The site on this target poses a mixed chemical problem: a helical face carries acidic side chains, an arginine and a phenylalanine close together, and beside it runs a strand edge lined with aliphatic residues. A binder has to cover the greasy patches without leaving the charged groups unanswered. The target is an antibiotic biosynthesis monooxygenase from Actinomycetes, possibly a single domain of it, and the binder is a nanobody. Structures and binding outcomes alike were computed from modelled interfaces, and none was measured.

Target sequence: MYVCVNRIRVIGSTEEYERVYREGSDFMATLPGHVRHKLLRSQREPAVYFSVAEWTDAESYRRMCEVPKVREIFDQVSDIIELENHECLIAYQGE

Starting nanobody, the first template: QVQLVESGGGLVQPGRSLRLSCAASGYTISRGKAAWYRQAPGKQRELVASILRSGSTNYADSVKGRFTISRDNGKNTVYLQMNSLKPEDTAVYYCNVFISIYWGQGTQVTVSS

Structure prediction before any mutation:
């Protein structure tokens, strides 16, 4: 299981960011190796989000990043977000 | 297959200038934000400069007035002009595109007498 965690600070319209994320998420869900994802609104920091996306392996994640339509969708918001990307393996999973 | 190749680093004396280049293939740099980051030994990678799709630029406080980010869409290349270099600017410099997913291999800049 390969987990991508992003911290996203939106410096433009949060409504536009959420719309584009949903578009990108719906498309990514059709790709091989997608498991699940969530977009989380920070309750501590205004206009900050966390995304948590699970992929079966690092290769399926990297193939997704190379898909032109994925890039096309997220390029729509590149000017209004600052993103910190963390590619992770699960160290512990409870329950 | 996005590839980013940084060049232009080297060893220079304080007060001198360098120009870094980041040539992209497999991604059109005008489609989104591009940025330069740096990482000094024992420190976290930090943003140095960014250029937005709109063309607007942003700089770390430590480099404002000394560094300039630009891009040449015809050459699909992002530049970092670094003037008045200080020993504190010593780091590996990385360029990055597509919402921080694609990174170059880095180019070493060393500022020392």
């Amino acid at each position: 299981m390969y987990v991508c965690v992003n911290r996203i600070r939106v410096i433009g319209s949060t409504e536009e960011y959420e719309r584009v994320y949903r578009e990108g998420s719906d498309f990514m869900a059709t790709l091989p190796g997608h498991v699940r994802h969530k977009l989380l609104r920070s309750q501590r920091e205004p206009a900050v989000y966390f995304s948590v996306a699970e992929w079966t392996d690092a290769e399926s994640y990297r193939r997704m990043c190379e898909v032109p339509k994925v890039r096309e969708i997220f390029d729509q918001v590149s000017d209004i977000i600052e993103l910190e990307n963390h590619e992770c393996l699960i160290a512990y999973q409870g329950e | 297959q996005v590839q980013l190749v940084e060049s232009g680093g080297g060893l220079v004396q304080p007060g001198r200038s360098l120009r870094l280049s980041c040539a992209a293939s497999g991604y059109t740099i005008s489609r989104g934000k591009a940025a330069w980051y740096r990482q000094a030994p024992g420190k976290q990678r930090e943003l140095v400069a960014s250029i937005l799709r709109s063309g607007s630029t942003n700089y770390a406080d430590s480099v404002k007035g000394r560094f300039t980010i630009s891009r040449d869409n015809g050459k699909n290349t992002v530049y970092l002009q670094m003037n008045s270099l200080k020993p504190e600017d010593t780091a590996v410099y990385y360029c990055n595109v597509f919402i921080s997913i694609y990174w170059g291999q880095g180019t070493q800049v060393t500022v020392s007498s």

Residues are numbered sequentially along each chain as shown. The starting nanobody had no dependable modelled placement on the target, so its contacts could not be read.

The first mutant carried two substitutions, R31K in CDR1 and F98L in CDR3. On this prediction, the pair would make binding weaker, so the template stayed as it was. R31K kept the positive charge, while F98L exchanged an aromatic ring for a smaller aliphatic chain. Neither the template nor the mutant had a trustworthy placement, so no contact explains the loss, and the two changes cannot be separated.

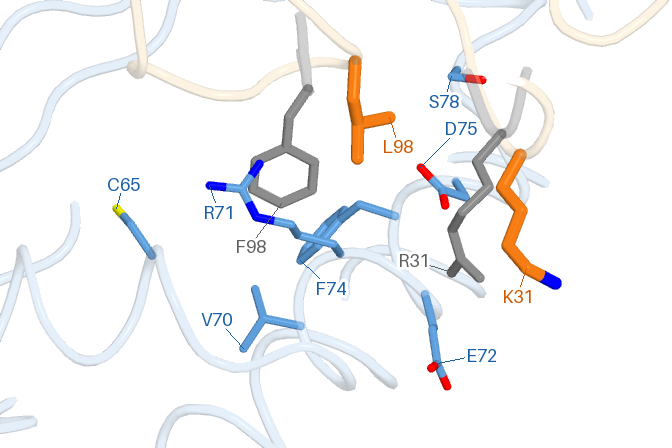
Modelled close-up of R31K and F98L near target residues R71, F74 and D75, with the old side chains gray, the new ones orange and the target's residues blue. The close-ups each come from a single predicted structure, whose polar contacts are dashed; only those that persist from model to model count as bonds in the text.

The next mutant paired R53T in CDR2 with S100T in CDR3. Once both were introduced, the binder became, by prediction, neither a tighter nor a weaker binder, and the template was kept. R53T gave up a long, charged side chain for a short polar one; S100T kept the hydroxyl and added a methyl group. With no reliable contacts to compare, the cautious inference is that the charge at position 53 was not essential.

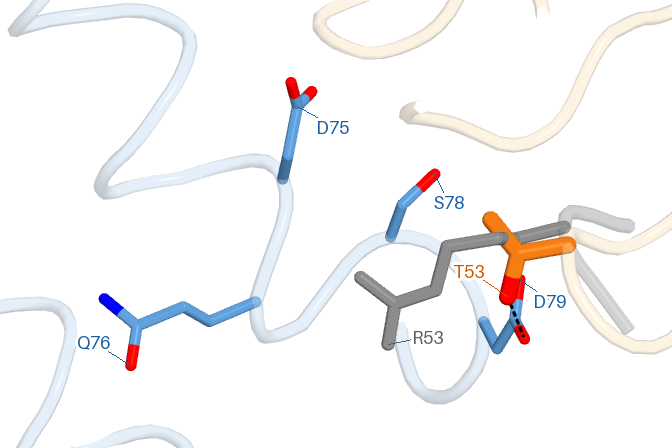
Close-up of R53T with target residues D75, Q76, S78 and D79.

F98M was then tried alone on the same template. If it were engineered into this binder, the target would be expected to find it a looser partner, so it was not carried forward. Methionine is flexible and nonpolar but has no ring. Contacts were again unresolved; the result would fit a need for an aromatic side chain at 98.

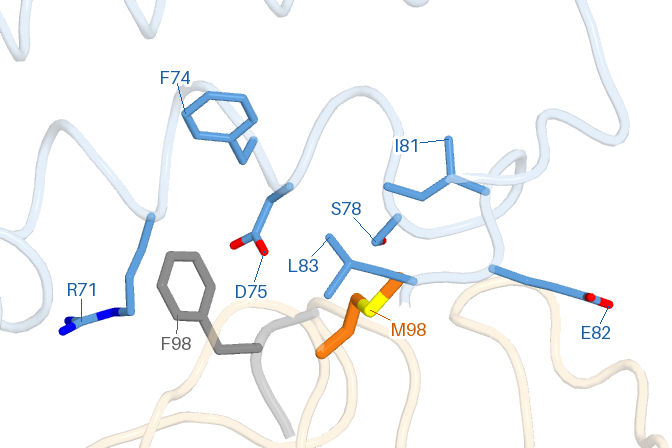
Close-up of F98M with nearby target residues including R71, F74, I81 and L83.

R53G stripped the CDR2 position of its side chain altogether. On this prediction, the substitution would make binding weaker, and the template stood. No dependable contact was available before or after. Since threonine had been tolerated here, in company with S100T, the inference is that some side chain helps at 53, perhaps by restraining a loop that glycine would loosen.

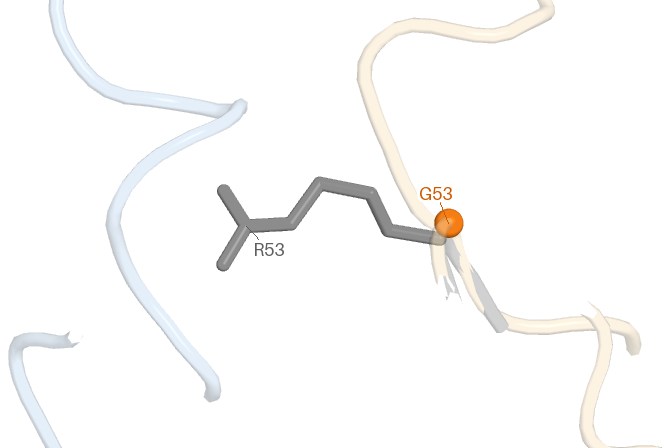
Close-up of R53G, with the old binder laid onto the new pose and no target residue near enough to be drawn.

I101D placed an acid where CDR3 had a branched aliphatic residue. Once it was introduced, the binder became a weaker binder by prediction, and the template was retained. The models did not settle what either side chain touched. A plausible reason is that a negative charge is costly to bury where a nonpolar side chain had been.

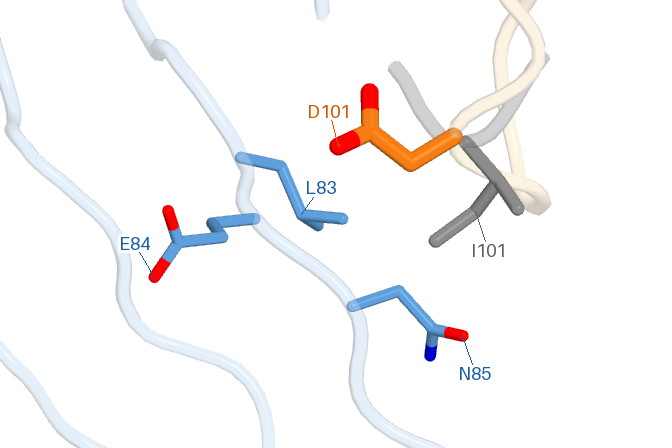
Close-up of I101D, with the old binder laid onto the new pose, beside target residues L83, E84 and N85.

Another double mutant joined Y27S in CDR1 to F98L in CDR3. If the pair were engineered into this binder, the target would be predicted to find it a looser partner, so neither was kept. Both substitutions removed an aromatic ring, which may be the common cost. The contacts remained unresolved, and the loss cannot be assigned to one position.

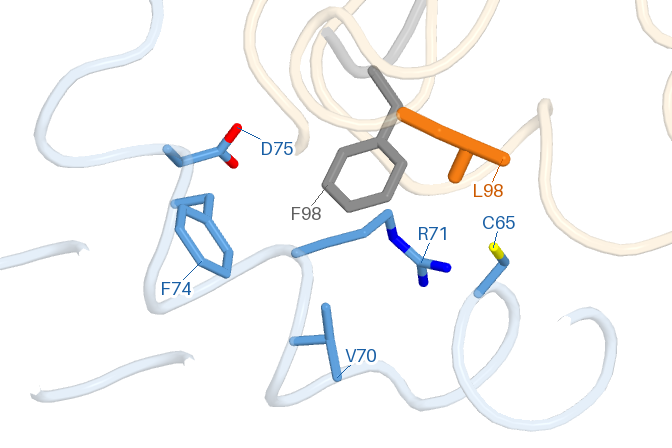
Close-up of F98L with target residues C65, V70, R71, F74 and D75.

R31S replaced the long, charged CDR1 side chain of the template with a short hydroxyl. On this prediction, the substitution would make binding stronger, and the mutant became the new template. R31 had no readable contact, whereas S31 was modelled in a hydrogen bond to the target's D75. A small polar group seems to suit this acidic spot.

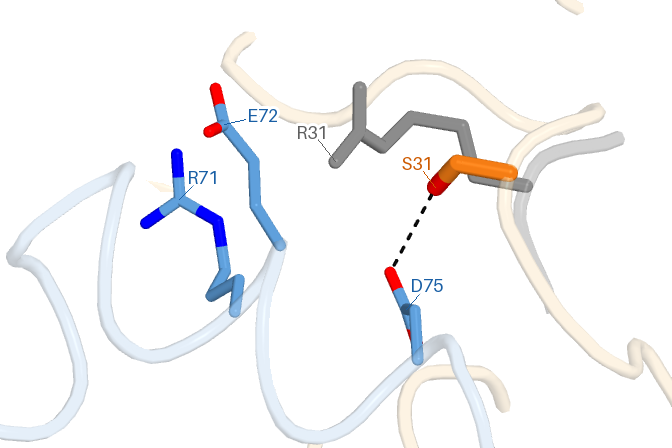
Close-up of R31S with target residues R71, E72 and D75.

On that template, S31F put a large aromatic ring at the same position. Once it was introduced, the binder became a weaker binder by prediction, and S31 was kept. The hydrogen bond to D75 disappeared, and the mutant had no dependable placement. The likely reason is that phenylalanine is bulky and cannot hydrogen-bond through its side chain to the acid.

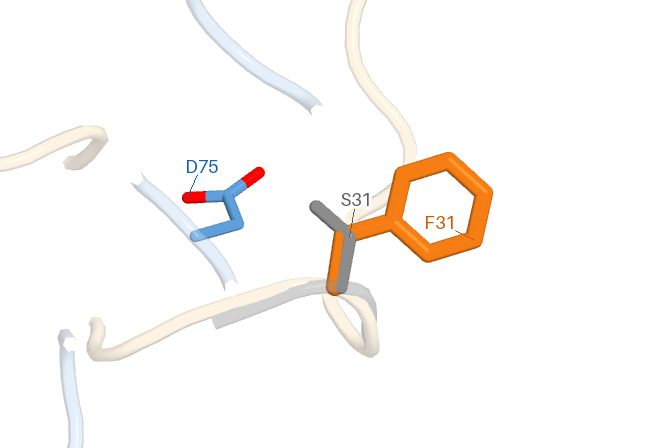
Close-up of S31F with target residue D75.

The next mutant combined A34S in CDR1 with Y102F in CDR3. If the pair were engineered into this binder, the target would be expected to find it a tighter partner, and both went into the new template. Y102 had hydrogen-bonded through its side chain to the backbone of C65 and rested against R71; F102 gave up that bond and lay against C65 and E66. Position 34 had no lasting target contact either way. The ring at 102 may matter more than its hydroxyl, but the contacts do not fully explain the gain, and A34S may have contributed.

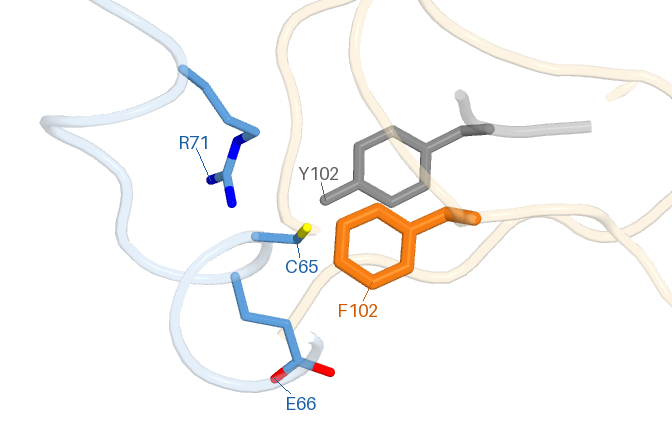
Close-up of Y102F with target residues C65, E66 and R71.

Y27W in CDR1 was next tried together with I99L in CDR3. On this prediction, the pair would make binding weaker, and the template was unchanged. Y27 had touched R71 and D75 and hydrogen-bonded to D75; W27 kept only the contact with R71. At 99, isoleucine had rested against F74, while leucine shifted to S78 and I81. K33 also lost its side-chain hydrogen bond to the backbone of I81. Tryptophan's larger ring, without tyrosine's hydroxyl, is a reasonable suspect, but this mutant alone could not prove it.

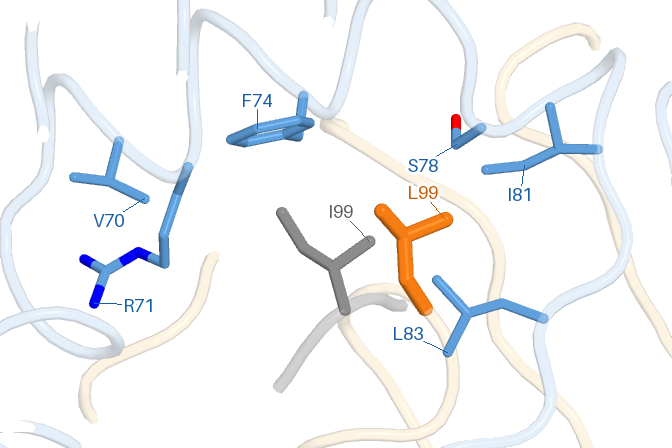
Close-up of I99L with target residues V70, R71, F74, S78, I81 and L83.

S31K and K33H altered two CDR1 positions at once. Once both were introduced, the binder became a weaker binder by prediction, and the template was kept. S31 lost its hydrogen bond to D75, leaving K31 with only slight contact with D75 and S78. K33 lost its hydrogen bond to the backbone of I81, and H33 merely grazed S78. I101 gained contact with N85, without rescuing the mutant. The lost polar contacts probably mattered, though their shares are unknown.

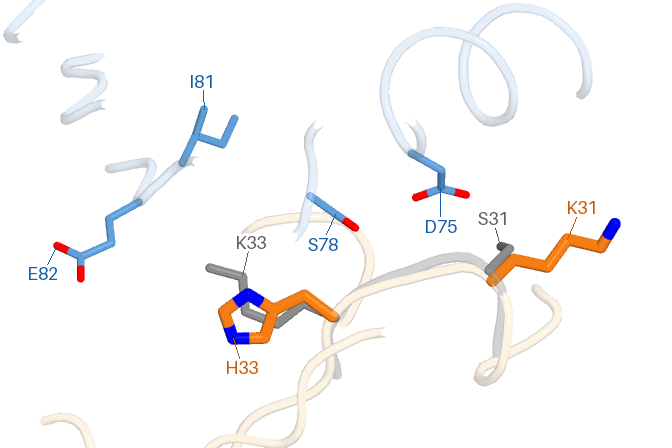
Close-up of S31K and K33H with target residues D75, S78, I81 and E82.

I99L was then introduced alone into the template that had received it alongside Y27W. If it were engineered into this binder, the target would be predicted to find it a tighter partner, and it was carried forward. I99 had touched F74; L99 reached F74, S78, I81 and L83. S100 gained a side-chain hydrogen bond to the backbone of L83, and I101 came against N85. Leucine appears to cover this largely nonpolar patch better. The result also suggests that Y27W, rather than I99L, was the costly half of the earlier pair.

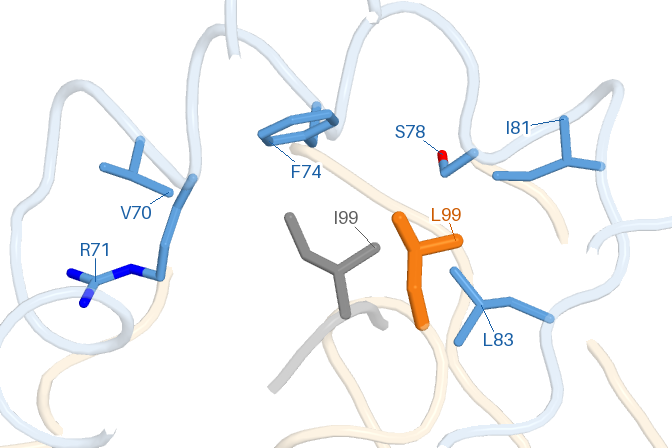
Close-up of I99L alone with target residues V70, R71, F74, S78, I81 and L83.

S31H returned to the CDR1 position facing D75. On this prediction, the substitution would make binding no different, and the template kept its serine. H31 lost the hydrogen bond and made only slight contact with D75. Its polar ring may partly make up for the missing bond, which therefore does not look indispensable.

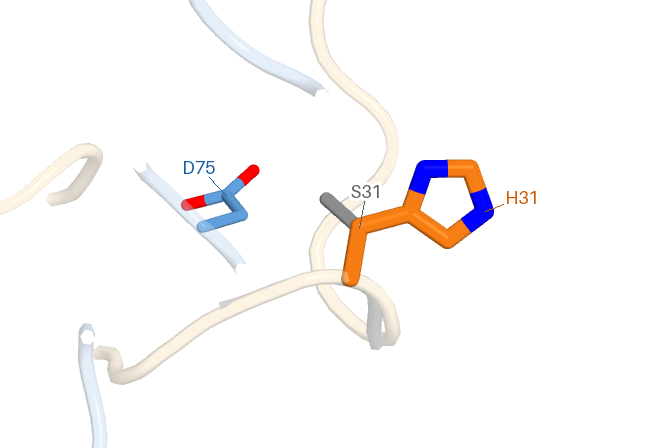
Close-up of S31H with target residue D75.

S54D in CDR2 was paired with S100V in CDR3. Once both were introduced, the binder became a far weaker binder by prediction, and neither was kept. S54 had hydrogen-bonded to D79 through its backbone, and S100 to the backbone of L83 through its side chain. The mutant had no dependable placement. Setting a second acid near D79 probably invited repulsion, but the loss cannot be divided between the two substitutions.

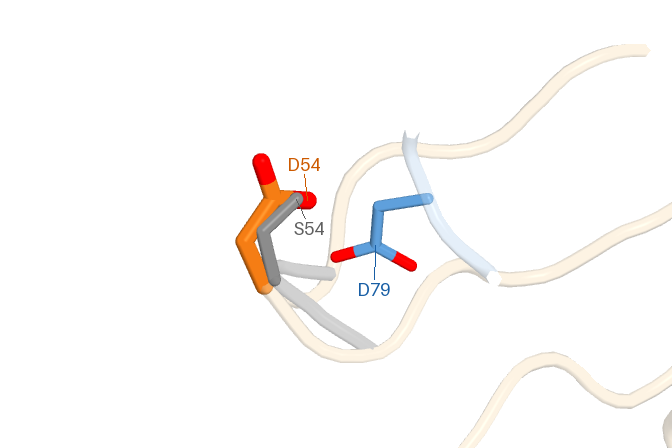
Close-up of S54D with target residue D79.

I29V in CDR1 came together with S100G in CDR3. If the pair were engineered into this binder, the target would be expected to find it a tighter partner, and both joined the template. Position 29 had no lasting contact before or after. S100's hydrogen bond to the backbone of L83 was lost, and G100 made no lasting contact. The contacts therefore do not explain the gain; they suggest only that this bond was dispensable.

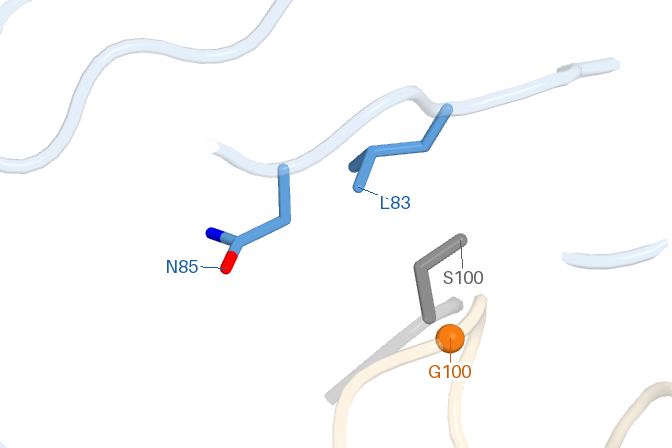
Close-up of S100G with target residues L83 and N85.

G26A in CDR1 and S56G in CDR2 were the next pair. On this prediction, they would make binding stronger, and both were carried forward. Position 26 kept its backbone hydrogen bond to R71, and position 56 had no lasting contact in either form. Elsewhere, S54 gained a side-chain hydrogen bond to D79, while Y27 no longer rested against D75. The new bond may have helped, but neither substitution can be credited alone.

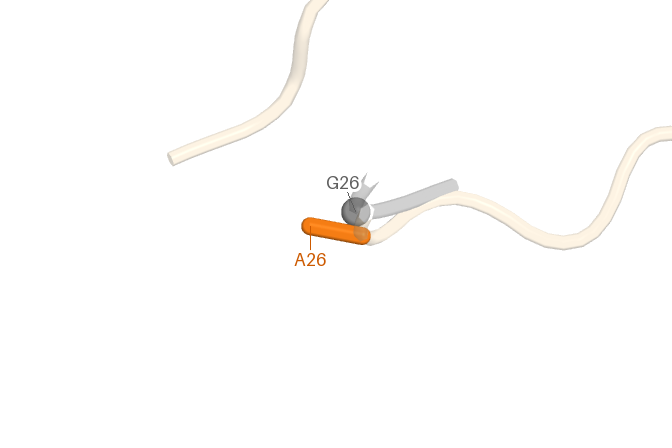
Close-up of G26A, with no target residue near enough to be drawn.

R53K shortened the CDR2 side chain slightly while keeping its positive charge. Once it was introduced, the binder became, by prediction, neither a tighter nor a weaker binder, and R53 stayed in the template. Both residues hydrogen-bonded to D79 through the backbone, which either side chain would allow.

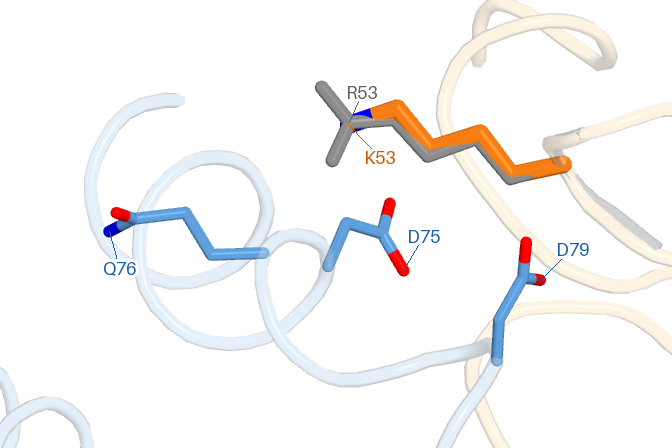
Close-up of R53K with target residues D75, Q76 and D79.

The best design overall was therefore the mutant that brought in G26A and S56G, predicted to be a far better binder than the starting nanobody. Its modelled interface deserves moderate confidence.

Final nanobody: QVQLVESGGGLVQPGRSLRLSCAASAYTVSSGKSAWYRQAPGKQRELVASILRSGGTNYADSVKGRFTISRDNGKNTVYLQMNSLKPEDTAVYYCNVFLGIFWGQGTQVTVSS

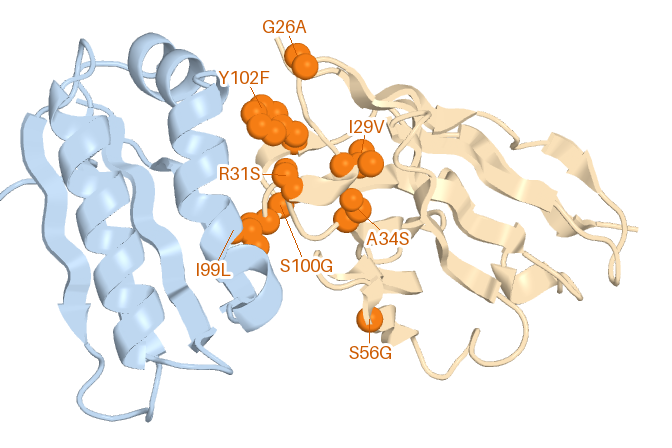
The whole modelled complex, with the target pale blue, the binder pale orange and the side chains that differ from the starting nanobody shown as orange spheres.

For this target, the predictions favor a CDR3 that presents nonpolar surface. F98 lay against R71, F74 and D75, and an aromatic ring was favored there over methionine, with leucine also faring worse in both of its pairings. L99 covered I81 and L83 and was favored over isoleucine. I101 met C65 and N85, where an acid should be avoided. F102 met C65, E66 and R71; a ring without a hydroxyl was acceptable, though its gain came with A34S. Glycine at 100 was compatible with improvement alongside I29V, so a side-chain bond there seems unnecessary.

CDR1 and CDR2 should answer the polar groups. Y27, against R71 and hydrogen-bonded to D75, is best left as tyrosine, although serine and tryptophan were tested only in pairs. At 31, small and polar was favored: serine reached D75, histidine was equivalent, phenylalanine was worse, and lysine fared poorly, but only in company. K33 hydrogen-bonded to S78 and to the backbone of I81, so it is worth keeping, though histidine was never tested there alone. At 53, arginine and lysine were interchangeable and glycine was disfavored, while S54 bonded to D79, where adding another acid looks risky. Finally, A26, through its backbone, met R71, and at the framework edge Q1 and V2 met E66, so changes that might disturb that end of the nanobody call for care.